The target was the sulfur carrier protein CysO from Methanomicrobiales, and the sequence used may represent a single domain of it. The site lay mainly across its β-strands and neighbouring loops, where hydrophobic side chains sat among polar and positively charged ones.

Target sequence: MKITVKAFATFREVMDMQLELEFPKGTTVRTLLSDLTARYEGLYDLMFSAPDTLRDFVNILKNGRNIHFITGLDTSLDEGDLIALFPPAAGG

Starting binder, a 116-residue nanobody (VHH): QLQLVESGGGLVQAGGSMRLSCAASGSISLSLMGWHRQAPGKQRELVAAIFGGDTLYDDSVKGRFTISRDNTKNTVYLQMNSLKVEDTAVYYCARLGGGLNDEDYWGQGTQVTVSS

Modelled complex:
Amino acid sequence: MKITVKAFATFREVMDMQLELEFPKGTTVRTLLSDLTARYEGLYDLMFSAPDTLRDFVNILKNGRNIHFITGLDTSLDEGDLIALFPPAAGG
Amino acid sequence: QLQLVESGGGLVQAGGSMRLSCAASGSISLSLMGWHRQAPGKQRELVAAIFGGDTLYDDSVKGRFTISRDNTKNTVYLQMNSLKVEDTAVYYCARLGGGLNDEDYWGQGTQVTVSS
Repeated sequence: MKITVKAFATFREVMDMQLELEFPKGTTVRTLLSDLTARYEGLYDLMFSAPDTLRDFVNILKNGRNIHFITGLDTSLDEGDLIALFPPAAGG
Repeated sequence: QLQLVESGGGLVQAGGSMRLSCAASGSISLSLMGWHRQAPGKQRELVAAIFGGDTLYDDSVKGRFTISRDNTKNTVYLQMNSLKVEDTAVYYCARLGGGLNDEDYWGQGTQVTVSS
């Protein structure tokens, strides 16, 4: 299963701005983020406030839909998905 | 509560241009804003998003469409150039996420019809 990850704003300072990754069927956003935070030093602290808890105002879109309105970190990945990562906005 | 109102849709010939506007009832300067579209019989899909100075485009519109924002007017724009028949859809403005973990907000939509 192939997916594309794009990083925006300050996330681009700690990770590659675009990645093409392969994962088994049934992989979730949680697993994707675990893989990314293991690859990129400093990403965990920018993204998470505690284990399994995203920082306020971190926004993750699956094909343009915020995972908050799906099933959060348990959101499943599908073949060809675009996962976009947005850090907290300035002023927040 | 935030309200979003789209305008600027209509009929245009293939190869033509059109600019959509989305007027917001409140500040959008710290928000992740976007345009989605829904063609008949299809799911709503992301067209473009804007967050601060960053933009994201669906591959099918990259190079042809430009999203922009005027924070003093609380307005988001979608400039659509080199339009194709397959761009025919209802276009929705949305707040896709915010600094306050706010609700997902959608406009009523504006029809864009591209004729051959």

Residues are numbered sequentially along each chain, not by an antibody scheme. All structures and binding outcomes were computed, and none came from measurement.

In the starting model, the binder's CDR1 met target Leu61, Phe86 and Ala89. CDR2 engaged target Phe8, Ala9 and Arg12 and, through binder Phe51, target Phe86, Pro87 and Ala89. CDR3 reached target Leu61, Asn66 and Phe69, while framework residues His36 and Leu46 met target Gly64. Each step below was made from, and compared with, the best design up to that point, called the incumbent.

## Step 1: Leu30 to Phe

Changing binder Leu30 to Phe in CDR1 weakened the modelled interaction. Leucine had rested against target Ala89, near the end of the chain, whereas the variant could not be placed reliably on the target. A rigid ring may have been harder to accommodate there.

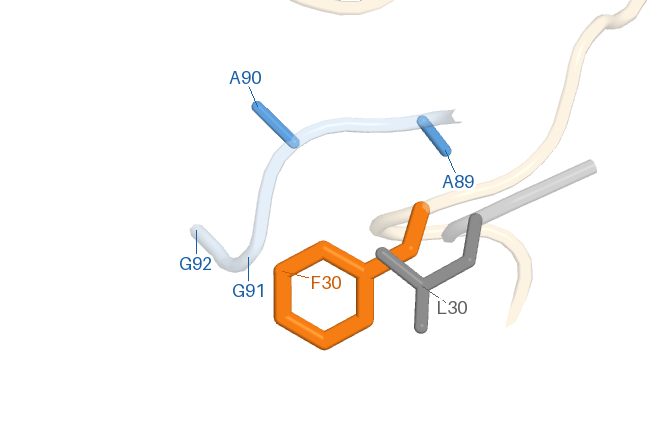
Leu30 to Phe, with the old side chain in gray, the new one in orange and target Ala89, Ala90, Gly91 and Gly92 in blue. Only one of the repeated predictions is pictured each time, with dashes for its possible hydrogen bonds; the text counts only contacts that most of the models share.

## Step 2: Asp54 to Asn

Asp54 to Asn, in the binder's CDR2, scored below the incumbent. Aspartate had lain against target Phe8, hydrogen-bonded to the backbone of Ala9 and formed a salt bridge with Arg12. The variant's binding arrangement was uncertain. Asparagine has nearly the same shape but no charge, so loss of the salt bridge was the likely cause.

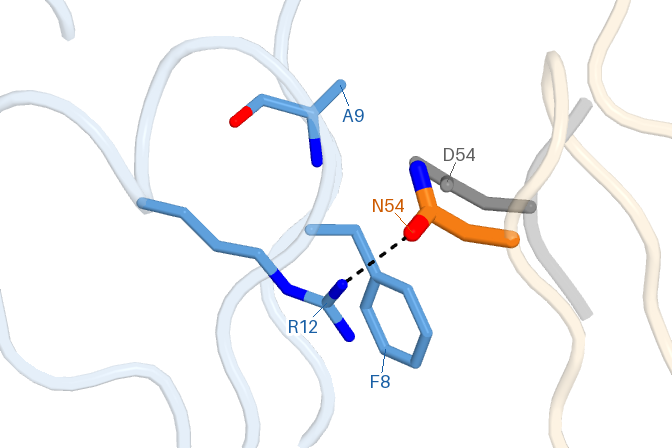
Asp54 to Asn beside target Phe8, Ala9 and Arg12.

## Step 3: Leu96 to Tyr

Predicted affinity fell when binder Leu96, in CDR3, was changed to Tyr. The leucine had contacted target Leu61 while its backbone hydrogen-bonded to target Asn66. No dependable complex emerged with tyrosine, whose ring and hydroxyl may have needed more room than this contact offered.

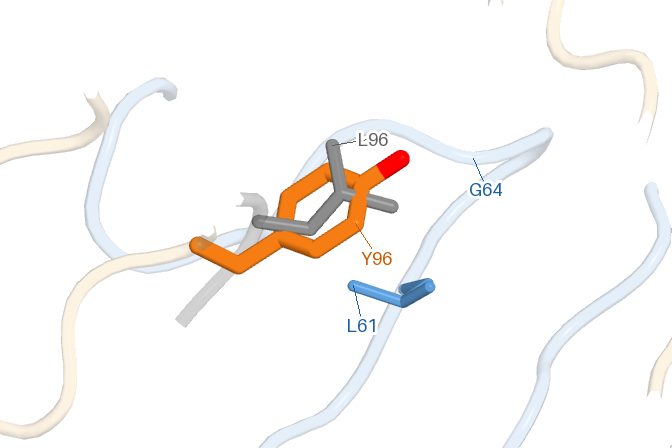
Leu96 to Tyr, superimposed on the incumbent's pose, near target Leu61 and Gly64.

## Step 4: Gly99 to Leu

The CDR3 edit Gly99 to Leu came out behind in the prediction. Glycine had only grazed target Phe57. Leucine could in principle have extended that contact, but the model did not settle on a binding mode. Its branched side chain may have crowded the site or altered the loop's shape.

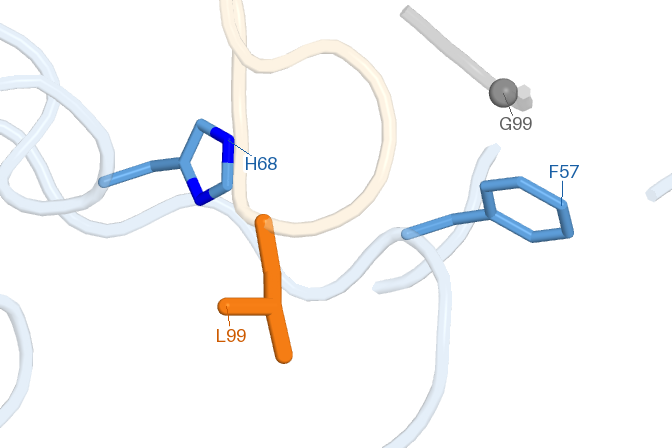
Gly99 to Leu, overlaid on the incumbent's pose, with target Phe57 and His68.

## Step 5: Leu56 to Tyr

Leu56 to Tyr, in CDR2, was predicted to be damaging. The binder's leucine had made a nonpolar contact with target Phe8, and the variant's contacts could not be assigned. An aromatic neighbour did not guarantee that a second ring would fit, perhaps because tyrosine was too long or too polar at its tip.

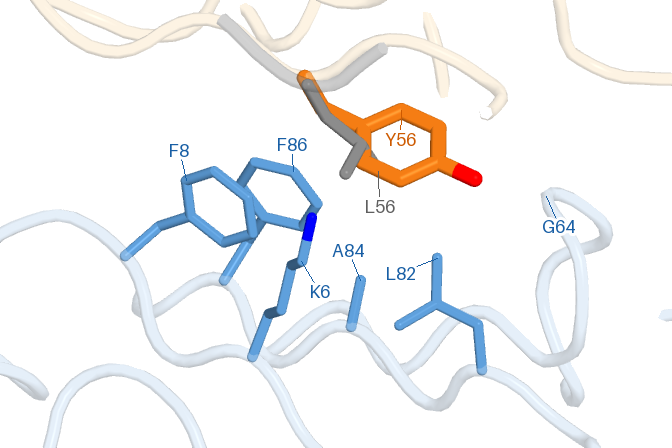
Leu56 to Tyr among target Lys6, Phe8, Leu82, Ala84 and Phe86.

## Step 6: Leu32 to Lys and Asn101 to Gln

Together, Leu32 to Lys in CDR1 and Asn101 to Gln in CDR3 scored below the incumbent. Binder Leu32 had sat against target Leu61 and Phe86, while Asn101 had no consistent partner. The variant had no well-defined position on the target. Placing a charge on a hydrophobic patch was a plausible cause, although neither edit was tested alone.

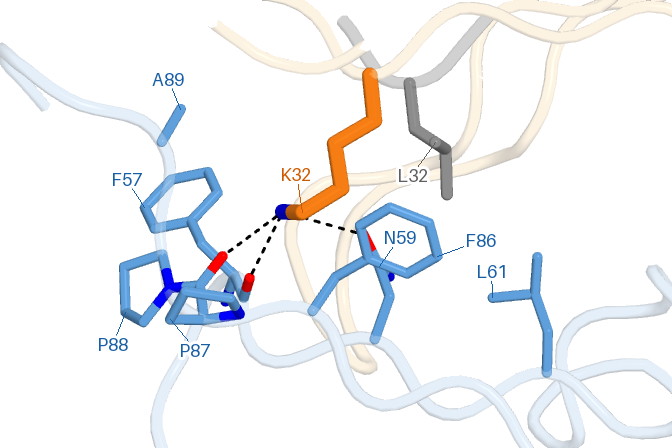
Leu32 to Lys with nearby target residues, including Asn59, Leu61 and Phe86.

## Step 7: Leu56 to Ser

With binder Leu56 changed to Ser, the modelled interaction became much weaker. No reliable arrangement replaced the one in which leucine had met target Phe8. Small, polar serine probably left that hydrophobic surface poorly covered. The starting design remained the incumbent.

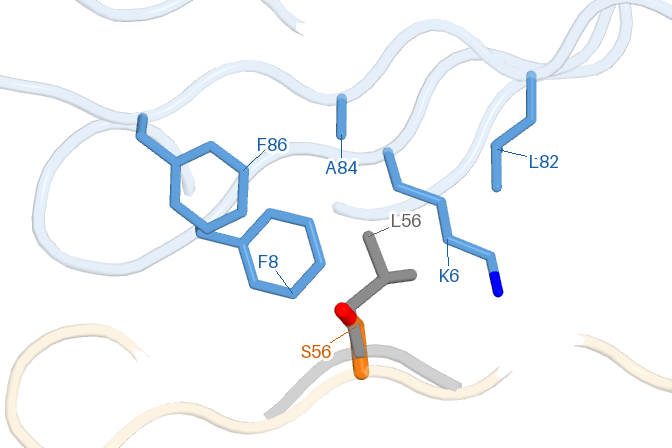
Leu56 to Ser, placed on the incumbent's pose, with target Lys6, Phe8, Leu82, Ala84 and Phe86.

## Step 8: Leu32 to Ile

Binder Leu32 to Ile raised predicted affinity and was carried forward. Isoleucine kept the contact with target Phe86 but leaned on Asn59 instead of Leu61. Elsewhere, binder His36 gained close contact with target Gly64, and binder Leu56 with target Lys6 and Leu82. Moving the side chain's branch nearer the backbone preserved its size and hydrophobicity, and may have let the whole binder seat more closely.

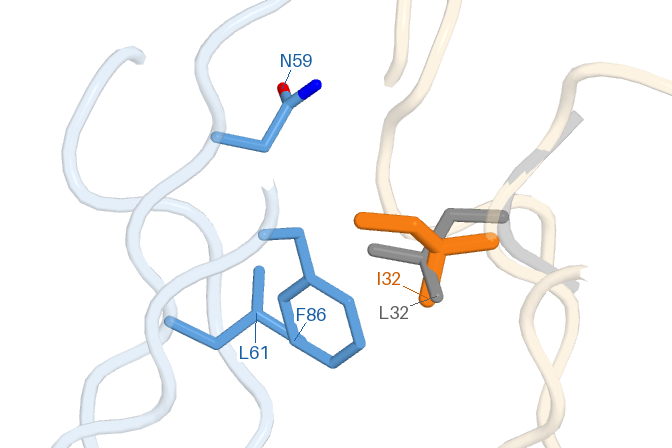
Leu32 to Ile beside target Asn59, Leu61 and Phe86.

## Step 9: Leu56 to Lys and Asp102 to Ser

The variant combining Leu56 to Lys with Asp102 to Ser came out far behind the new incumbent in the prediction. Binder Leu56 had nestled among target Lys6, Phe8 and Leu82, whereas Asp102 in CDR3 had merely brushed target Phe69. The new contacts were undetermined. Lysine may have both disrupted nonpolar packing and repelled target Lys6, but a contribution from the second edit could not be excluded.

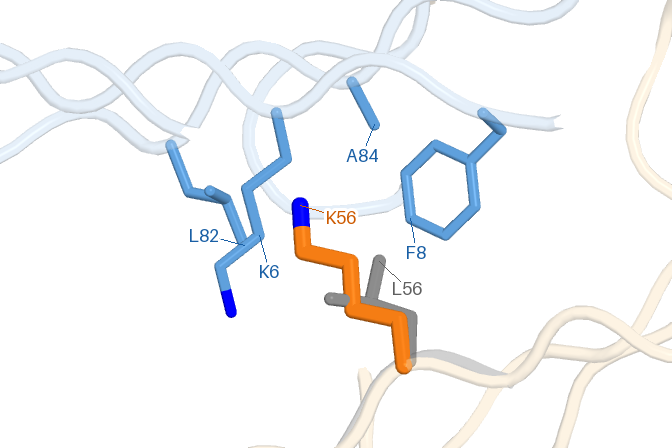
Leu56 to Lys, superimposed on the incumbent's pose, near target Lys6, Phe8, Leu82 and Ala84.

## Step 10: Leu30 to Asp

Binder Leu30 to Asp was predicted to be tolerated, scoring about level with the incumbent, and was not retained. Aspartate lay against target Ala89 just as leucine had. Taken with the phenylalanine result, this suggested that size or shape mattered more than hydrophobicity at this position.

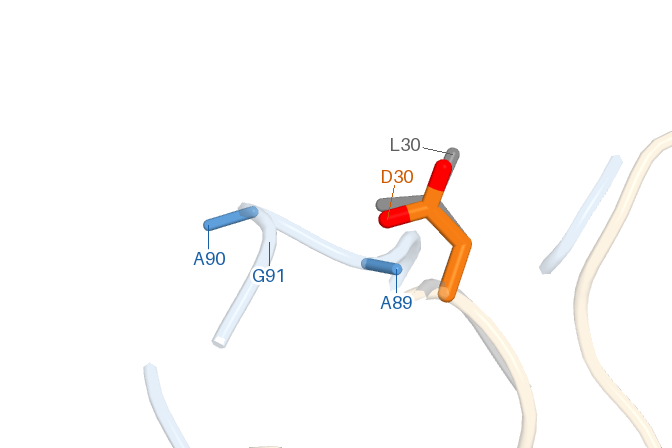
Leu30 to Asp next to target Ala89, Ala90 and Gly91.

## Step 11: Leu96 to Met

Changing binder Leu96 to Met lowered predicted affinity. The packing against target Leu61 and the backbone hydrogen bond to Asn66 gave way to glancing contacts with Leu61, Gly64 and Asn66. Methionine is also hydrophobic, but its flexible, unbranched chain apparently did not reproduce leucine's fit.

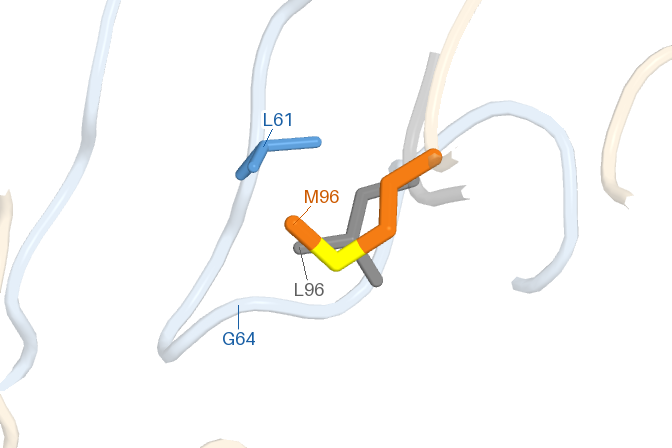
Leu96 to Met with target Leu61 and Gly64.

## Step 12: Asp104 to Tyr

Asp104 to Tyr, in the binder's CDR3, scored below the incumbent. Aspartate had rested on target Phe69. Tyrosine kept that contact, extended to target Arg65 and Asn66, and hydrogen-bonded to the Asn66 backbone. These contacts did not explain the result, a reminder that a broader footprint need not raise predicted affinity.

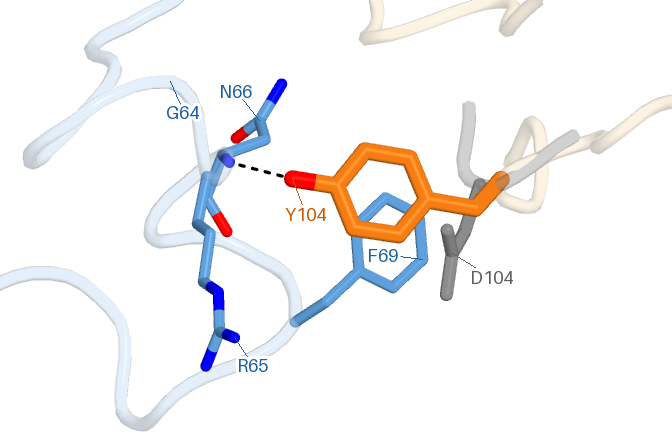
Asp104 to Tyr alongside target Gly64, Arg65, Asn66 and Phe69.

## Step 13: Asp54 to Gln

The modelled interaction weakened when binder Asp54 was changed to Gln. Glutamine preserved both the contact with target Phe8 and the hydrogen bond to the Ala9 backbone, but lost the salt bridge to Arg12. With both neutral amides disfavored, the negative charge appeared to be what set aspartate apart.

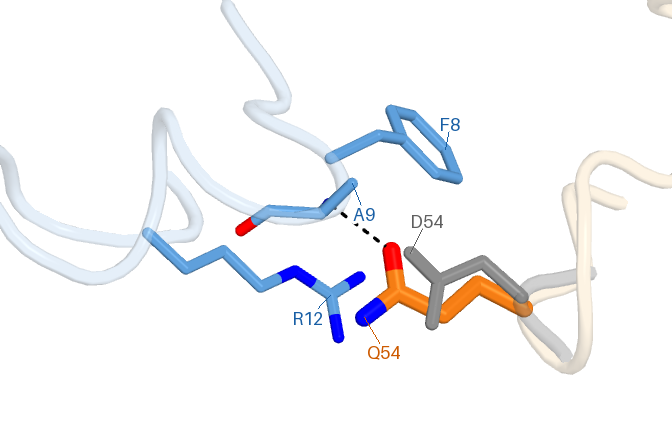
Asp54 to Gln near target Phe8, Ala9 and Arg12.

## Step 14: Leu96 to Phe

Binder Leu96 to Phe was predicted to be severely damaging. Where leucine had engaged target Leu61 and Asn66, phenylalanine yielded no trustworthy binding geometry. Since phenylalanine lacks tyrosine's hydroxyl, the bulky ring itself was probably the difficulty for both. Together with methionine, they pointed to a need for leucine's particular shape.

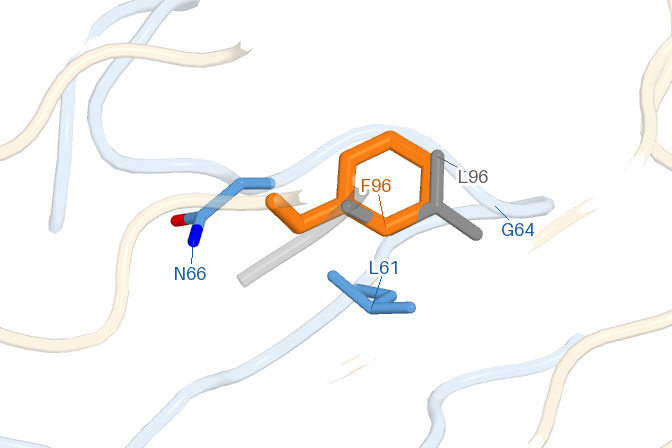
Leu96 to Phe with target Leu61, Gly64 and Asn66.

## Step 15: Ile32 to Met

Predicted affinity fell sharply with binder Ile32 to Met. Isoleucine had fitted against target Asn59 and Phe86, while the variant's placement was unresolved. As at position 96, a longer, more flexible hydrophobic chain seemed a poor substitute for a compact, branched one.

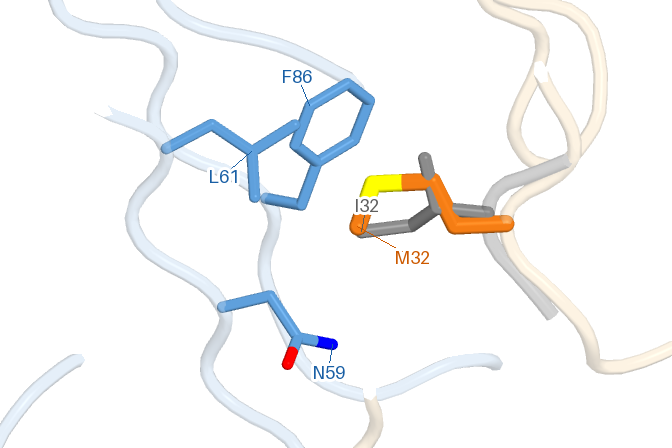
Ile32 to Met among target Asn59, Leu61 and Phe86.

## Step 16: Thr55 to Tyr and Glu103 to Gln

Thr55 to Tyr in CDR2, paired with Glu103 to Gln in CDR3, came out ahead in the prediction, and both edits entered the incumbent. Before and after, position 55 only skimmed target Phe8, as position 103 did target Phe69. The new contact arose elsewhere, in a hydrogen bond from binder Asn101 to target Asn59. The benefit may therefore have been indirect, and this comparison alone could not assign it to either edit.

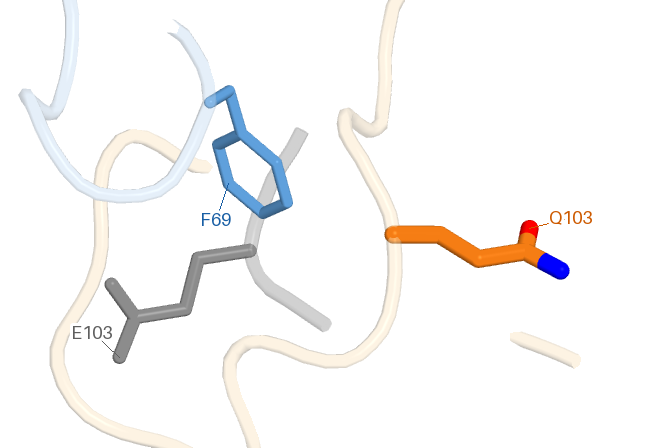
Glu103 to Gln near target Phe69, with the previous binder overlaid on the new pose.

## Step 17: Tyr55 to Thr

Reverting binder Tyr55 to Thr left predicted affinity essentially unchanged, and the incumbent kept Tyr55. Either residue made only marginal contact with target Phe8. Because this variant still carried Gln103, that edit probably accounted for the preceding gain, perhaps because removing a charge from the acidic stretch of CDR3 let the loop settle differently.

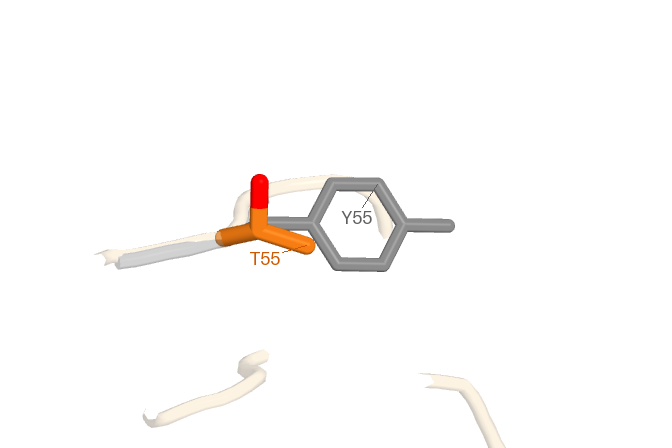
Tyr55 to Thr, with no target residue near enough to be drawn.

## Step 18: Gly99 to Pro

Binder Gly99 to Pro was predicted to be advantageous and was adopted. Proline sat against the ring of target Phe57, which glycine had scarcely reached. Leucine had scored below glycine here, albeit in an earlier incumbent, so added nonpolar surface alone was an unlikely explanation. Proline's compact ring may have supplied the contact while holding CDR3 in a suitable shape.

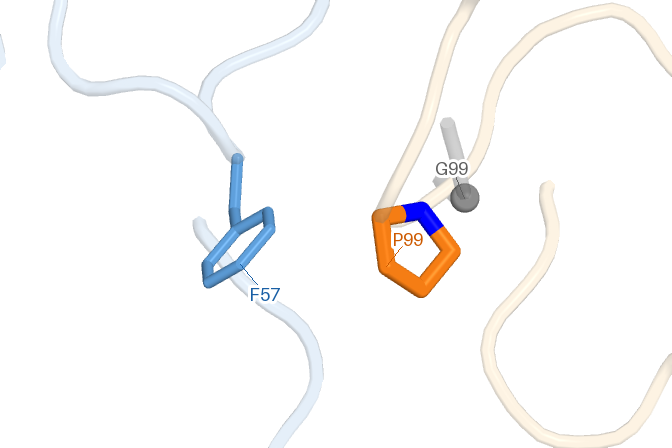
Gly99 to Pro beside target Phe57.

## Final design and target preferences

The best design overall was the step 18 variant, which scored far above the start and gave a confidently predicted interface. It carried Leu32 to Ile, Thr55 to Tyr, Gly99 to Pro and Glu103 to Gln.

Final sequence: QLQLVESGGGLVQAGGSMRLSCAASGSISLSIMGWHRQAPGKQRELVAAIFGGDYLYDDSVKGRFTISRDNTKNTVYLQMNSLKVEDTAVYYCARLGGPLNDQDYWGQGTQVTVSS

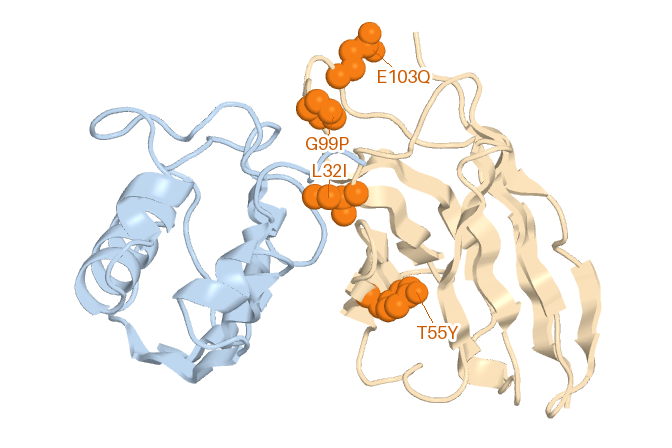
The final complex, with the target in pale blue, the binder in pale orange and side chains that differ from the start as orange spheres.

In the final model, binder Phe51 still covered target Phe86, Pro87 and Ala89, and binder His36 and Leu46 still met target Gly64, though none of these positions was varied. In CDR3, Asn101 and the backbone of Gly98 hydrogen-bonded to target Asn59. Asn101 also lay against target His68 and Phe69, with a hydrogen bond from its backbone to His68.

The predictions favored branched aliphatic side chains against the target's strands: Ile at binder position 32 for Asn59 and Phe86, Leu at 56 for Lys6, Phe8 and Leu82, and Leu at 96 for Leu61. Around these, they favored a negatively charged Asp54 opposite target Arg12, Pro99 against target Phe57, Asp over Tyr at 104 and probably a neutral Gln103. Binder position 55 accepted Thr or Tyr, and position 30 Leu or Asp. The predictions argued against aromatic rings at 30, 56 and 96, methionine at 32 and 96, serine at 56, leucine at 99 and neutral amides at 54. Lysine at 32 or 56 also appeared best avoided, although each was tested only alongside another edit.